Mutating a minibinder against a bacterial C_GCAxxG_C_C family protein

The target is a bacterial C_GCAxxG_C_C family protein.

Target sequence: MNKFETTAANYYMNGFNCAQAVLVAYKEELSIPEKELLKISCGFGAGMGRLQNTCGAVSGAYMVIGLKFGKDSKEDNDAREKTYGLVREFDLEFKRKHISSNCKELLNCDLLSEDGQKYFKENNLSETICRKCVVDSVSILNKLLKK

Starting binder sequence: DELRRLQRQLPEAQARARGLQRELNALEAAPDAGSKAAQERAHDLRQQLLKTRLRIFRLAERIDELEEARQ

Folding the sequences together gives this model.
Amino acid sequence: MNKFETTAANYYMNGFNCAQAVLVAYKEELSIPEKELLKISCGFGAGMGRLQNTCGAVSGAYMVIGLKFGKDSKEDNDAREKTYGLVREFDLEFKRKHISSNCKELLNCDLLSEDGQKYFKENNLSETICRKCVVDSVSILNKLLKK
Amino acid sequence: DELRRLQRQLPEAQARARGLQRELNALEAAPDAGSKAAQERAHDLRQQLLKTRLRIFRLAERIDELEEARQ
């Protein structure tokens, strides 16, 4: 694993969610304090607060893409289209390995229920699914960013 | 050879995973989703999905390795 992948995996395994892990892995390139990166991404974990929509690792990757290429003026529609293109490329590559970017479909258990939390722990889905999603999201990002 | 064999196997595994996911989604949306029979089937589908996802991951990683080695 390269430096960005290792950093993301370490944050994920040390108490941060998958969105925080992916975004913060790029902190040295983003000129934004680490605490702000962690705060803005926090709500996207567990598919947005355990609603289990878009995977947090995927959302974190889109935040990186946006911070690097995003439209920041009303006239710069080229930046928006480039950002959207990278998002679609990311989605294609992510689904090649993971089939879905939806947290509910990735885990197939309800994180808001006791039975779902038990299933999540018993099958070690944090390691077997979520950690892989984090590492693969950074791997795909690095290819798209030409690193 | 190994690369061509894996390249044939990956789409098949992906299709299997998508089919299992569709079946699980339909089962969970059905009026009898809470029945014992439905819960037992859902458990079986989740286990098959976990196995198939792991297989897809290994296939994709090995294909990437072989393609990088040929560059």

All structures and outcomes here are computed predictions, and none has been confirmed by experiment.

1. The binder mutant Q14R/A17I/Q21M/E28D underperforms the starting design in silico by a wide margin. Originally, Q14 on the binder's first helix hydrogen bonds to the backbone of target R96 and rests against I99, while binder Q21 lies against target E105 and hydrogen bonds to N108. The mutant cannot be placed reliably on the target. Losing these glutamines is a plausible cause, since binder A17 and E28 make only marginal contact.

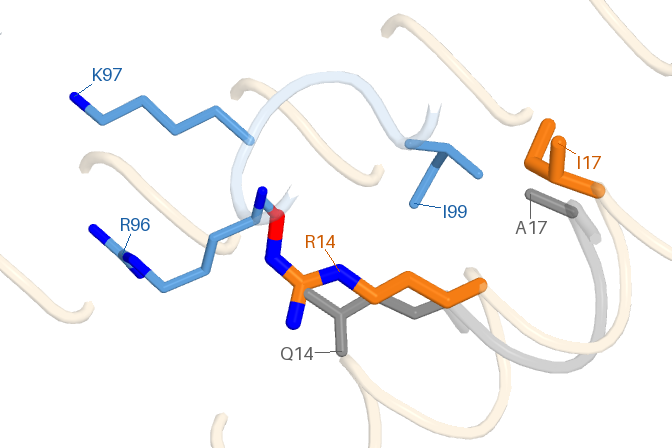
Q14R and A17I near target R96, K97 and I99, with old side chains in gray, new ones in orange and target residues in blue. Dashes in these pictures mark polar contacts in a single prediction; the text follows the consensus of the predictions, so the two can differ.

2. With Q14H/L49I, predicted affinity falls. Binder H14 keeps the hydrogen bond to the backbone of target R96, and binder position 49 only grazes target N108 with either side chain. Farther along the first helix, binder N25 loses its hydrogen bond to target E105. That loss may matter, as contacts at the mutated sites do not explain the decline.

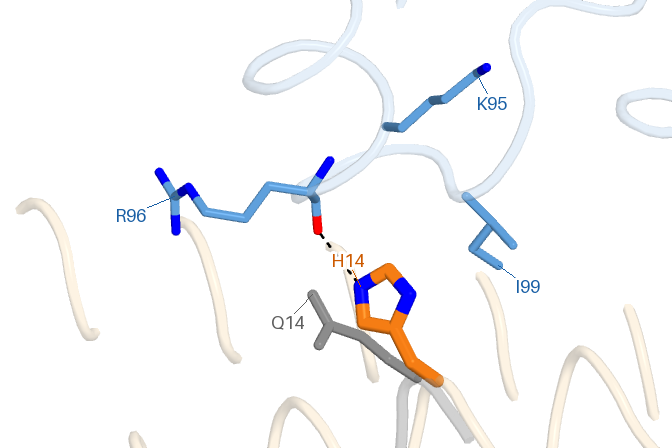
Q14H beside target K95, R96 and I99.

3. A60E/E61D leaves predicted binding about the same, so the starting design is retained. On the binder's second helix, E60 lies against target K97 as the alanine did, and binder D61 gains a salt bridge to target K132. Acidic side chains complement these lysines, yet the new charge pair brings no net benefit here.

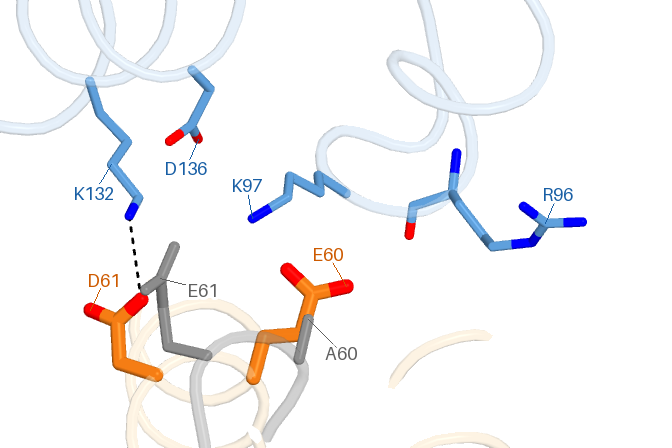
A60E and E61D with target R96, K97, K132 and D136.

4. A17Q/Q21R/F57I/E68L is far inferior by the score, and its position on the target is uncertain. It replaces binder Q21, the partner of target E105 and N108, and removes the ring that binder F57 lays against target K132. Either loss could contribute, whereas binder A17 and E68 have little or no contact to give up.

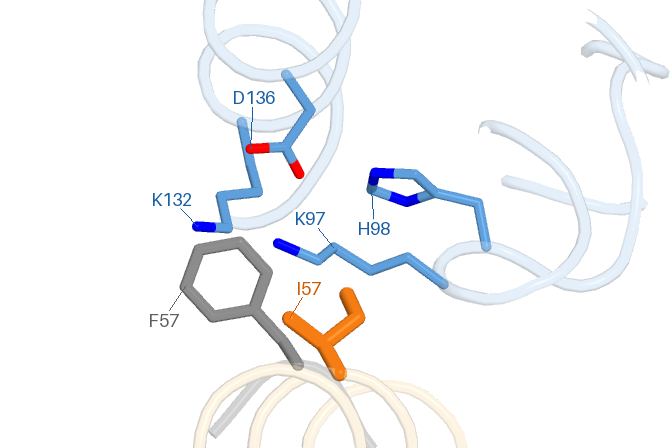
F57I among target K97, H98, K132 and D136.

5. The mutant A60G/E61N performs on a par with the starting design in silico and is not kept. Glycine gives up the contact between binder A60 and target K97, while binder N61 gains a hydrogen bond to target K132. These changes may offset each other, or both may be minor.

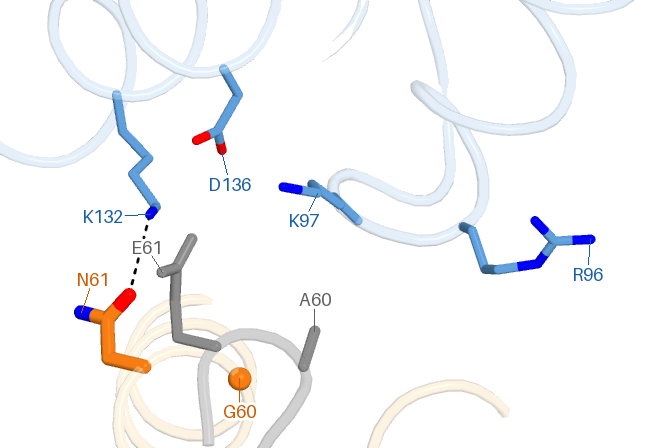
A60G and E61N near target R96, K97, K132 and D136.

6. A17I/Q47S/L50M/A60S is predicted to impair binding. Binder I17 gains packing against target I99, but the short S47 loses the hydrogen bonds that glutamine made to target Y119 and N123. Binder M50 lacks leucine's contact with target I129, and binder S60 leaves target K97. The losses along the second helix appear to outweigh the gain on the first.

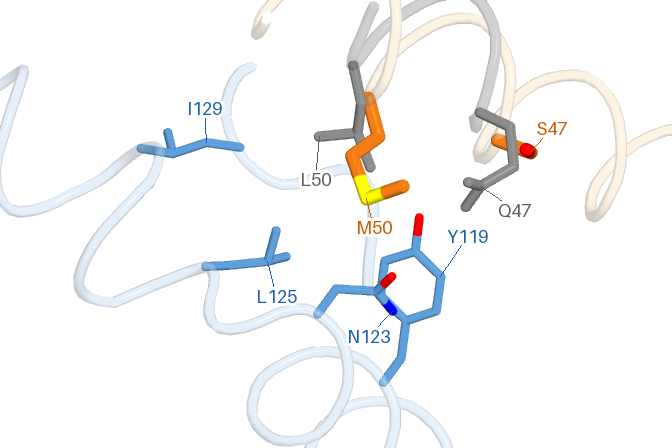
Q47S and L50M with target Y119, N123, L125 and I129.

7. Predicted affinity falls sharply for L50E/E61V/D64N/E68K. No dependable complex emerges, so any explanation rests on the old contacts. Binder L50 sits against target N123, L125 and I129, a largely nonpolar patch where burying a carboxylate should be costly. D64N also removes the charge that pairs with target R96 and K97.

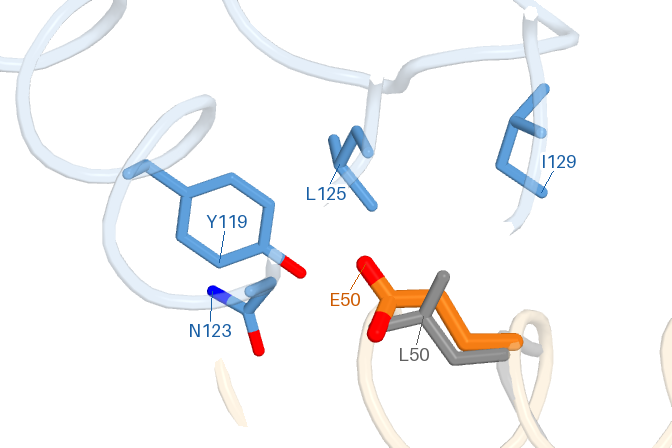
L50E, overlaid on the earlier design's pose, with target Y119, N123, L125 and I129.

8. R46Y/L50K underperforms in silico. Binder Y46 still lies against target N108 and Y119, but lacks arginine's hydrogen bond to the N108 backbone. Binder K50 makes no lasting contact, and binder R53 and F57 lose their packing against target L106 and K132, respectively. Lysine may be a poor substitute on the nonpolar patch, although its effect is not isolated.

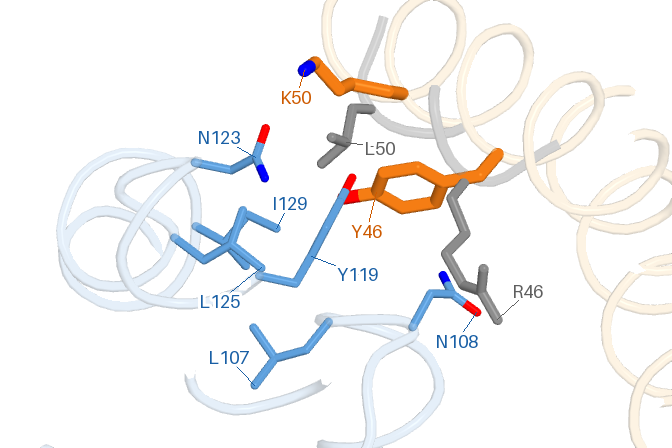
R46Y and L50K near target L107, N108, Y119, N123, L125 and I129.

9. By the score, R18Y/E61L is inferior to the starting design. Binder Y18 packs against target I99 and hydrogen bonds to its backbone, where arginine hardly made contact. However, binder L61 loses even a glancing contact with target K97, and binder R53 no longer rests on target L106. Added contacts at one site do not ensure a better design overall.

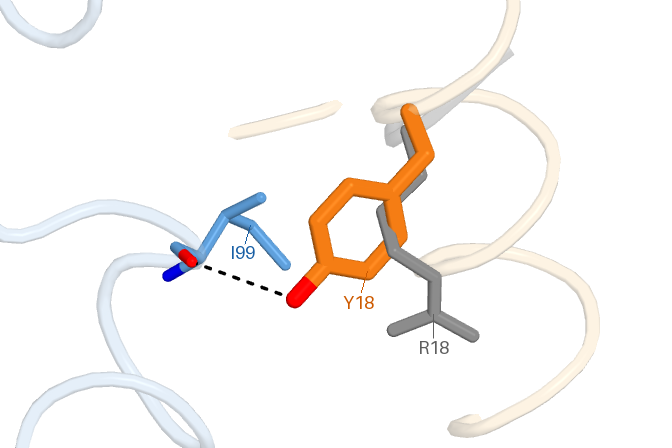
R18Y beside target I99.

10. E28K/F57Y makes little difference to predicted affinity, and the starting sequence remains the best design so far. Binder Y57 keeps the contact with target K132, reaches H98 and hydrogen bonds to D136. Binder K28 only brushes target N108, and binder R53 loses its packing against target L106, which may cancel any gain from the tyrosine.

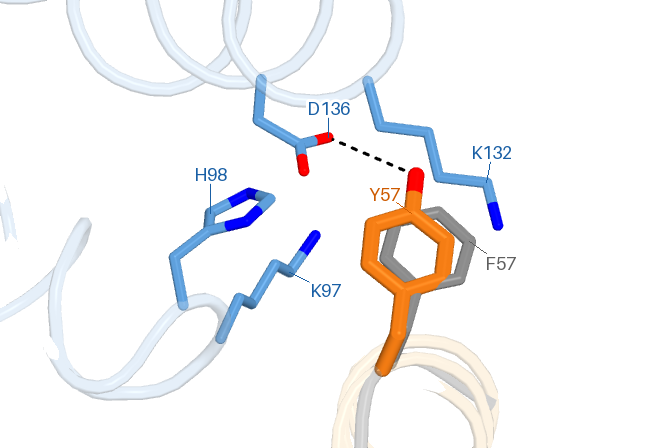
F57Y with target K97, H98, K132 and D136.

11. For R18A/Q47R/L50M/R53A, predicted affinity falls. Binder R53 normally hydrogen bonds to the backbones of target H98 and E105 while lying against L106, and alanine keeps none of this. Binder R47 loses the bonds to target Y119 and N123, and binder M50 merely skims the surface. This broad loss of contact along the second helix probably explains the result.

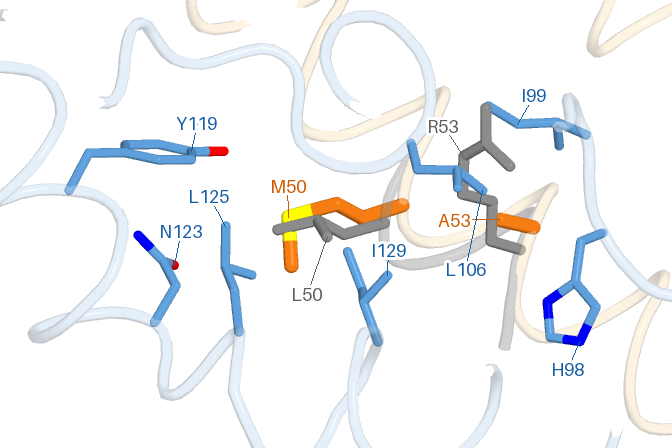
L50M and R53A among target H98, I99, L106, Y119, N123, L125 and I129.

12. Q14D/Q47L is predicted to impair binding severely, and no trustworthy bound arrangement is found. Binder Q14 had bonded to the backbone of target R96, and binder Q47 to target Y119 and N123. A charged aspartate cannot donate a hydrogen bond as glutamine can, and leucine's side chain forms none, so both attachments may be weakened at once.

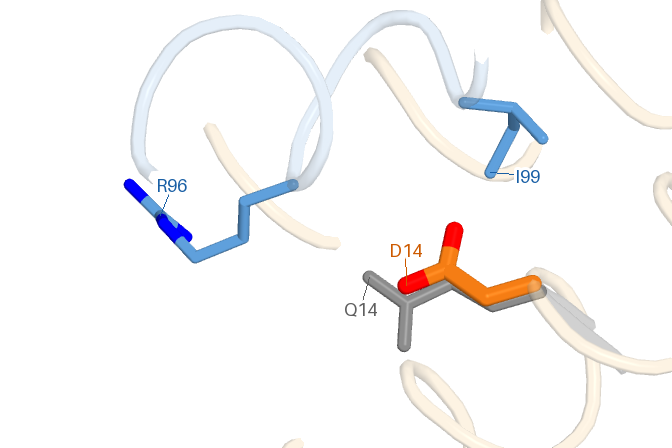
Q14D, superimposed on the earlier design's pose, with target R96 and I99.

13. L24F/N25S/R46A/F57Y outperforms the starting design in silico and becomes the best design so far. Binder Y57 now nestles among target K97, H98, I129 and K132 and hydrogen bonds to H98. Binder A46 gives up target N108 but bonds through its backbone to target Y119, against which binder H43 and Q47 now pack. Binder F24 keeps leucine's contact with target N108, and binder R53 adds target I129, although binder S25 loses the bond to target E105. Closer packing of the second helix may explain the gain, but no single mutation can be credited.

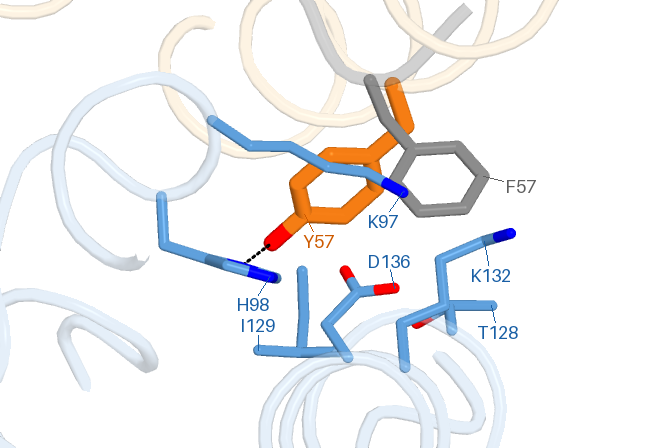
F57Y surrounded by target K97, H98, T128, I129, K132 and D136.

14. Made on this new background, Q21K/R53F is far inferior by the score. Binder K21 gains a salt bridge to target E105 but drops the hydrogen bond to N108. Binder F53 preserves the packing against target L106 and I129, yet cannot bond to the H98 and E105 backbones. This suggests that packing and a new charge pair do not make up for those hydrogen bonds.

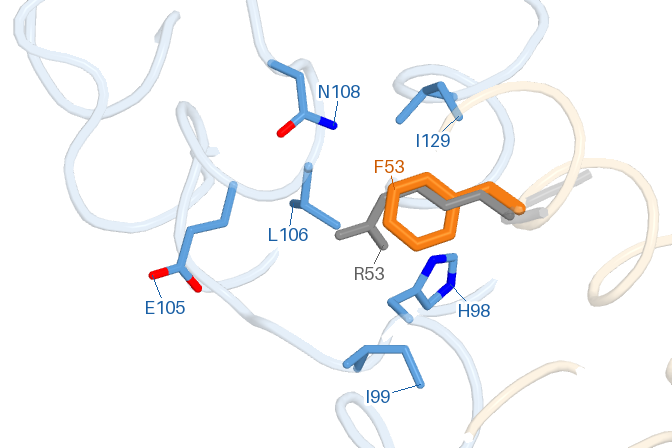
R53F with target H98, I99, E105, L106, N108 and I129.

15. With S25N/E61D, predicted affinity rises, and both mutations are carried forward. Restoring binder N25 recovers its hydrogen bond to target E105. Binder D61 keeps the salt bridges that E61 makes to target K97 and K132 in this background, despite sitting near the like-charged target D136, and binder D64 regains its bridge to target K97. E61D brought no gain alongside A60E earlier, so the benefit may come from N25 or depend on the new surroundings.

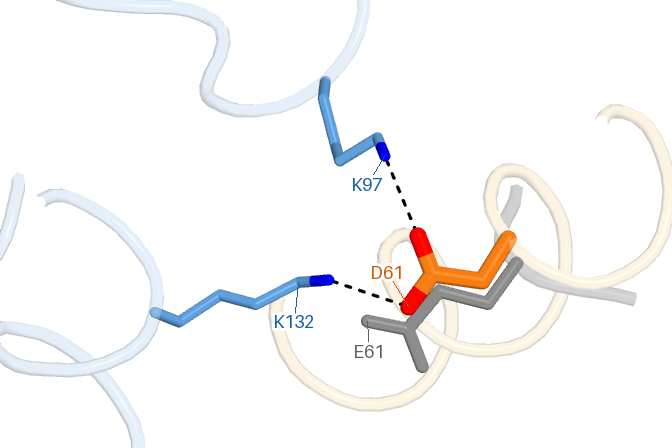
E61D beside target K97 and K132.

16. Q21K/F24T/A46I/Q47W greatly underperforms the best design so far in silico. Binder K21 still bonds to target N108 but leaves E105, and binder T24 loses touch with the target. Binder I46 and W47 find packing partners, yet neither keeps its position's hydrogen bond to target Y119. Binder N25, E28 and H43 also lose target E105, K104 and Y119, respectively. The bulkier side chains at binder 46 and 47 may disturb the fit.

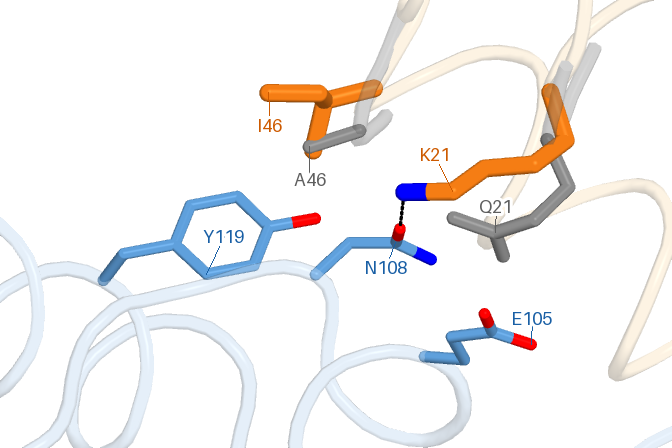
Q21K and A46I near target E105, N108 and Y119.

17. E28Q/L50M/R53Y/A60Q causes a steep fall in predicted affinity, leaving the bound geometry unresolved. It removes the charge that binder E28 pairs with target K104, alters binder L50 at the nonpolar patch, and replaces binder R53. Tyrosine is unlikely to reproduce arginine's bonds to the target backbone, though the contributions cannot be separated.

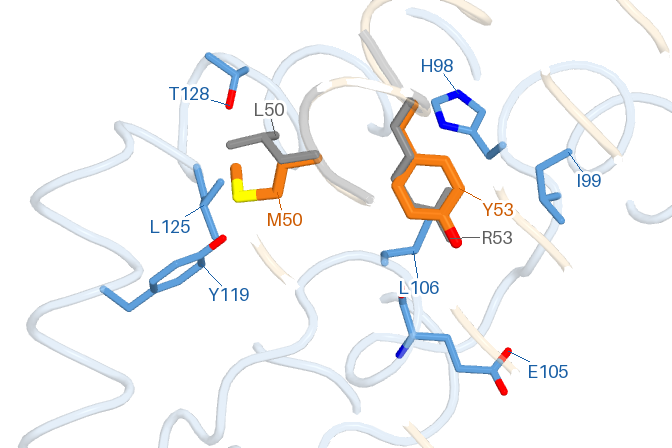
R53Y and L50M, placed on the earlier design's pose, with target H98, I99, E105, L106, Y119, L125 and T128.

The best design overall is mutant 15, which differs from the start by L24F/R46A/F57Y/E61D. It is far superior to the start by the score, and its interface is predicted with confidence.

Final binder sequence: DELRRLQRQLPEAQARARGLQREFNALEAAPDAGSKAAQERAHDLAQQLLKTRLRIYRLADRIDELEEARQ

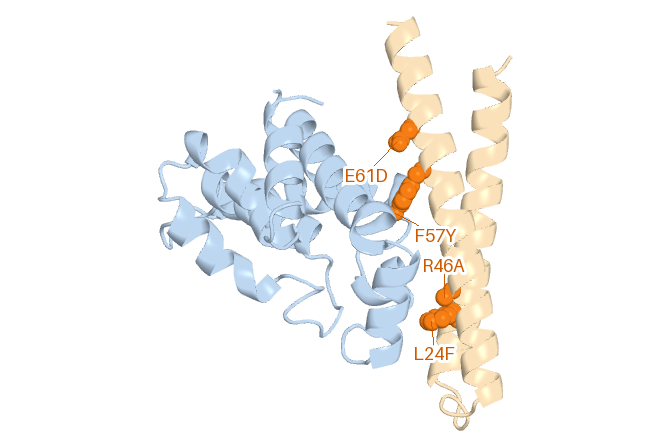
The final complex, with the target in pale blue, the binder in pale orange and side chains that differ from the start as orange spheres.

The predictions favor a binder with polar attachments along its first helix: Q14 for the backbone of target R96, Q21 for target N108 and E105, N25 for target E105, and an acidic E28 for target K104. Binder F24 adds packing against target N108.

On the second helix, they favor a small A46 with H43 and Q47 around target Y119, a leucine at 50 for target L125 and I129, and an arginine at 53 to reach the backbones of target H98 and E105. Binder Y57 supplies an aromatic ring and a hydrogen bond at target H98, while the binder's acidic D61 and D64 meet the lysine patch of target K97 and K132.

The predictions disfavor charge or methionine at binder 50, replacement of binder R53, and loss of the binder glutamines at 14, 21 and 47. Because every mutant combines mutations, these preferences are inferences, but together they favor preserving the hydrogen bonds of those glutamines and R53 while adding packing around them.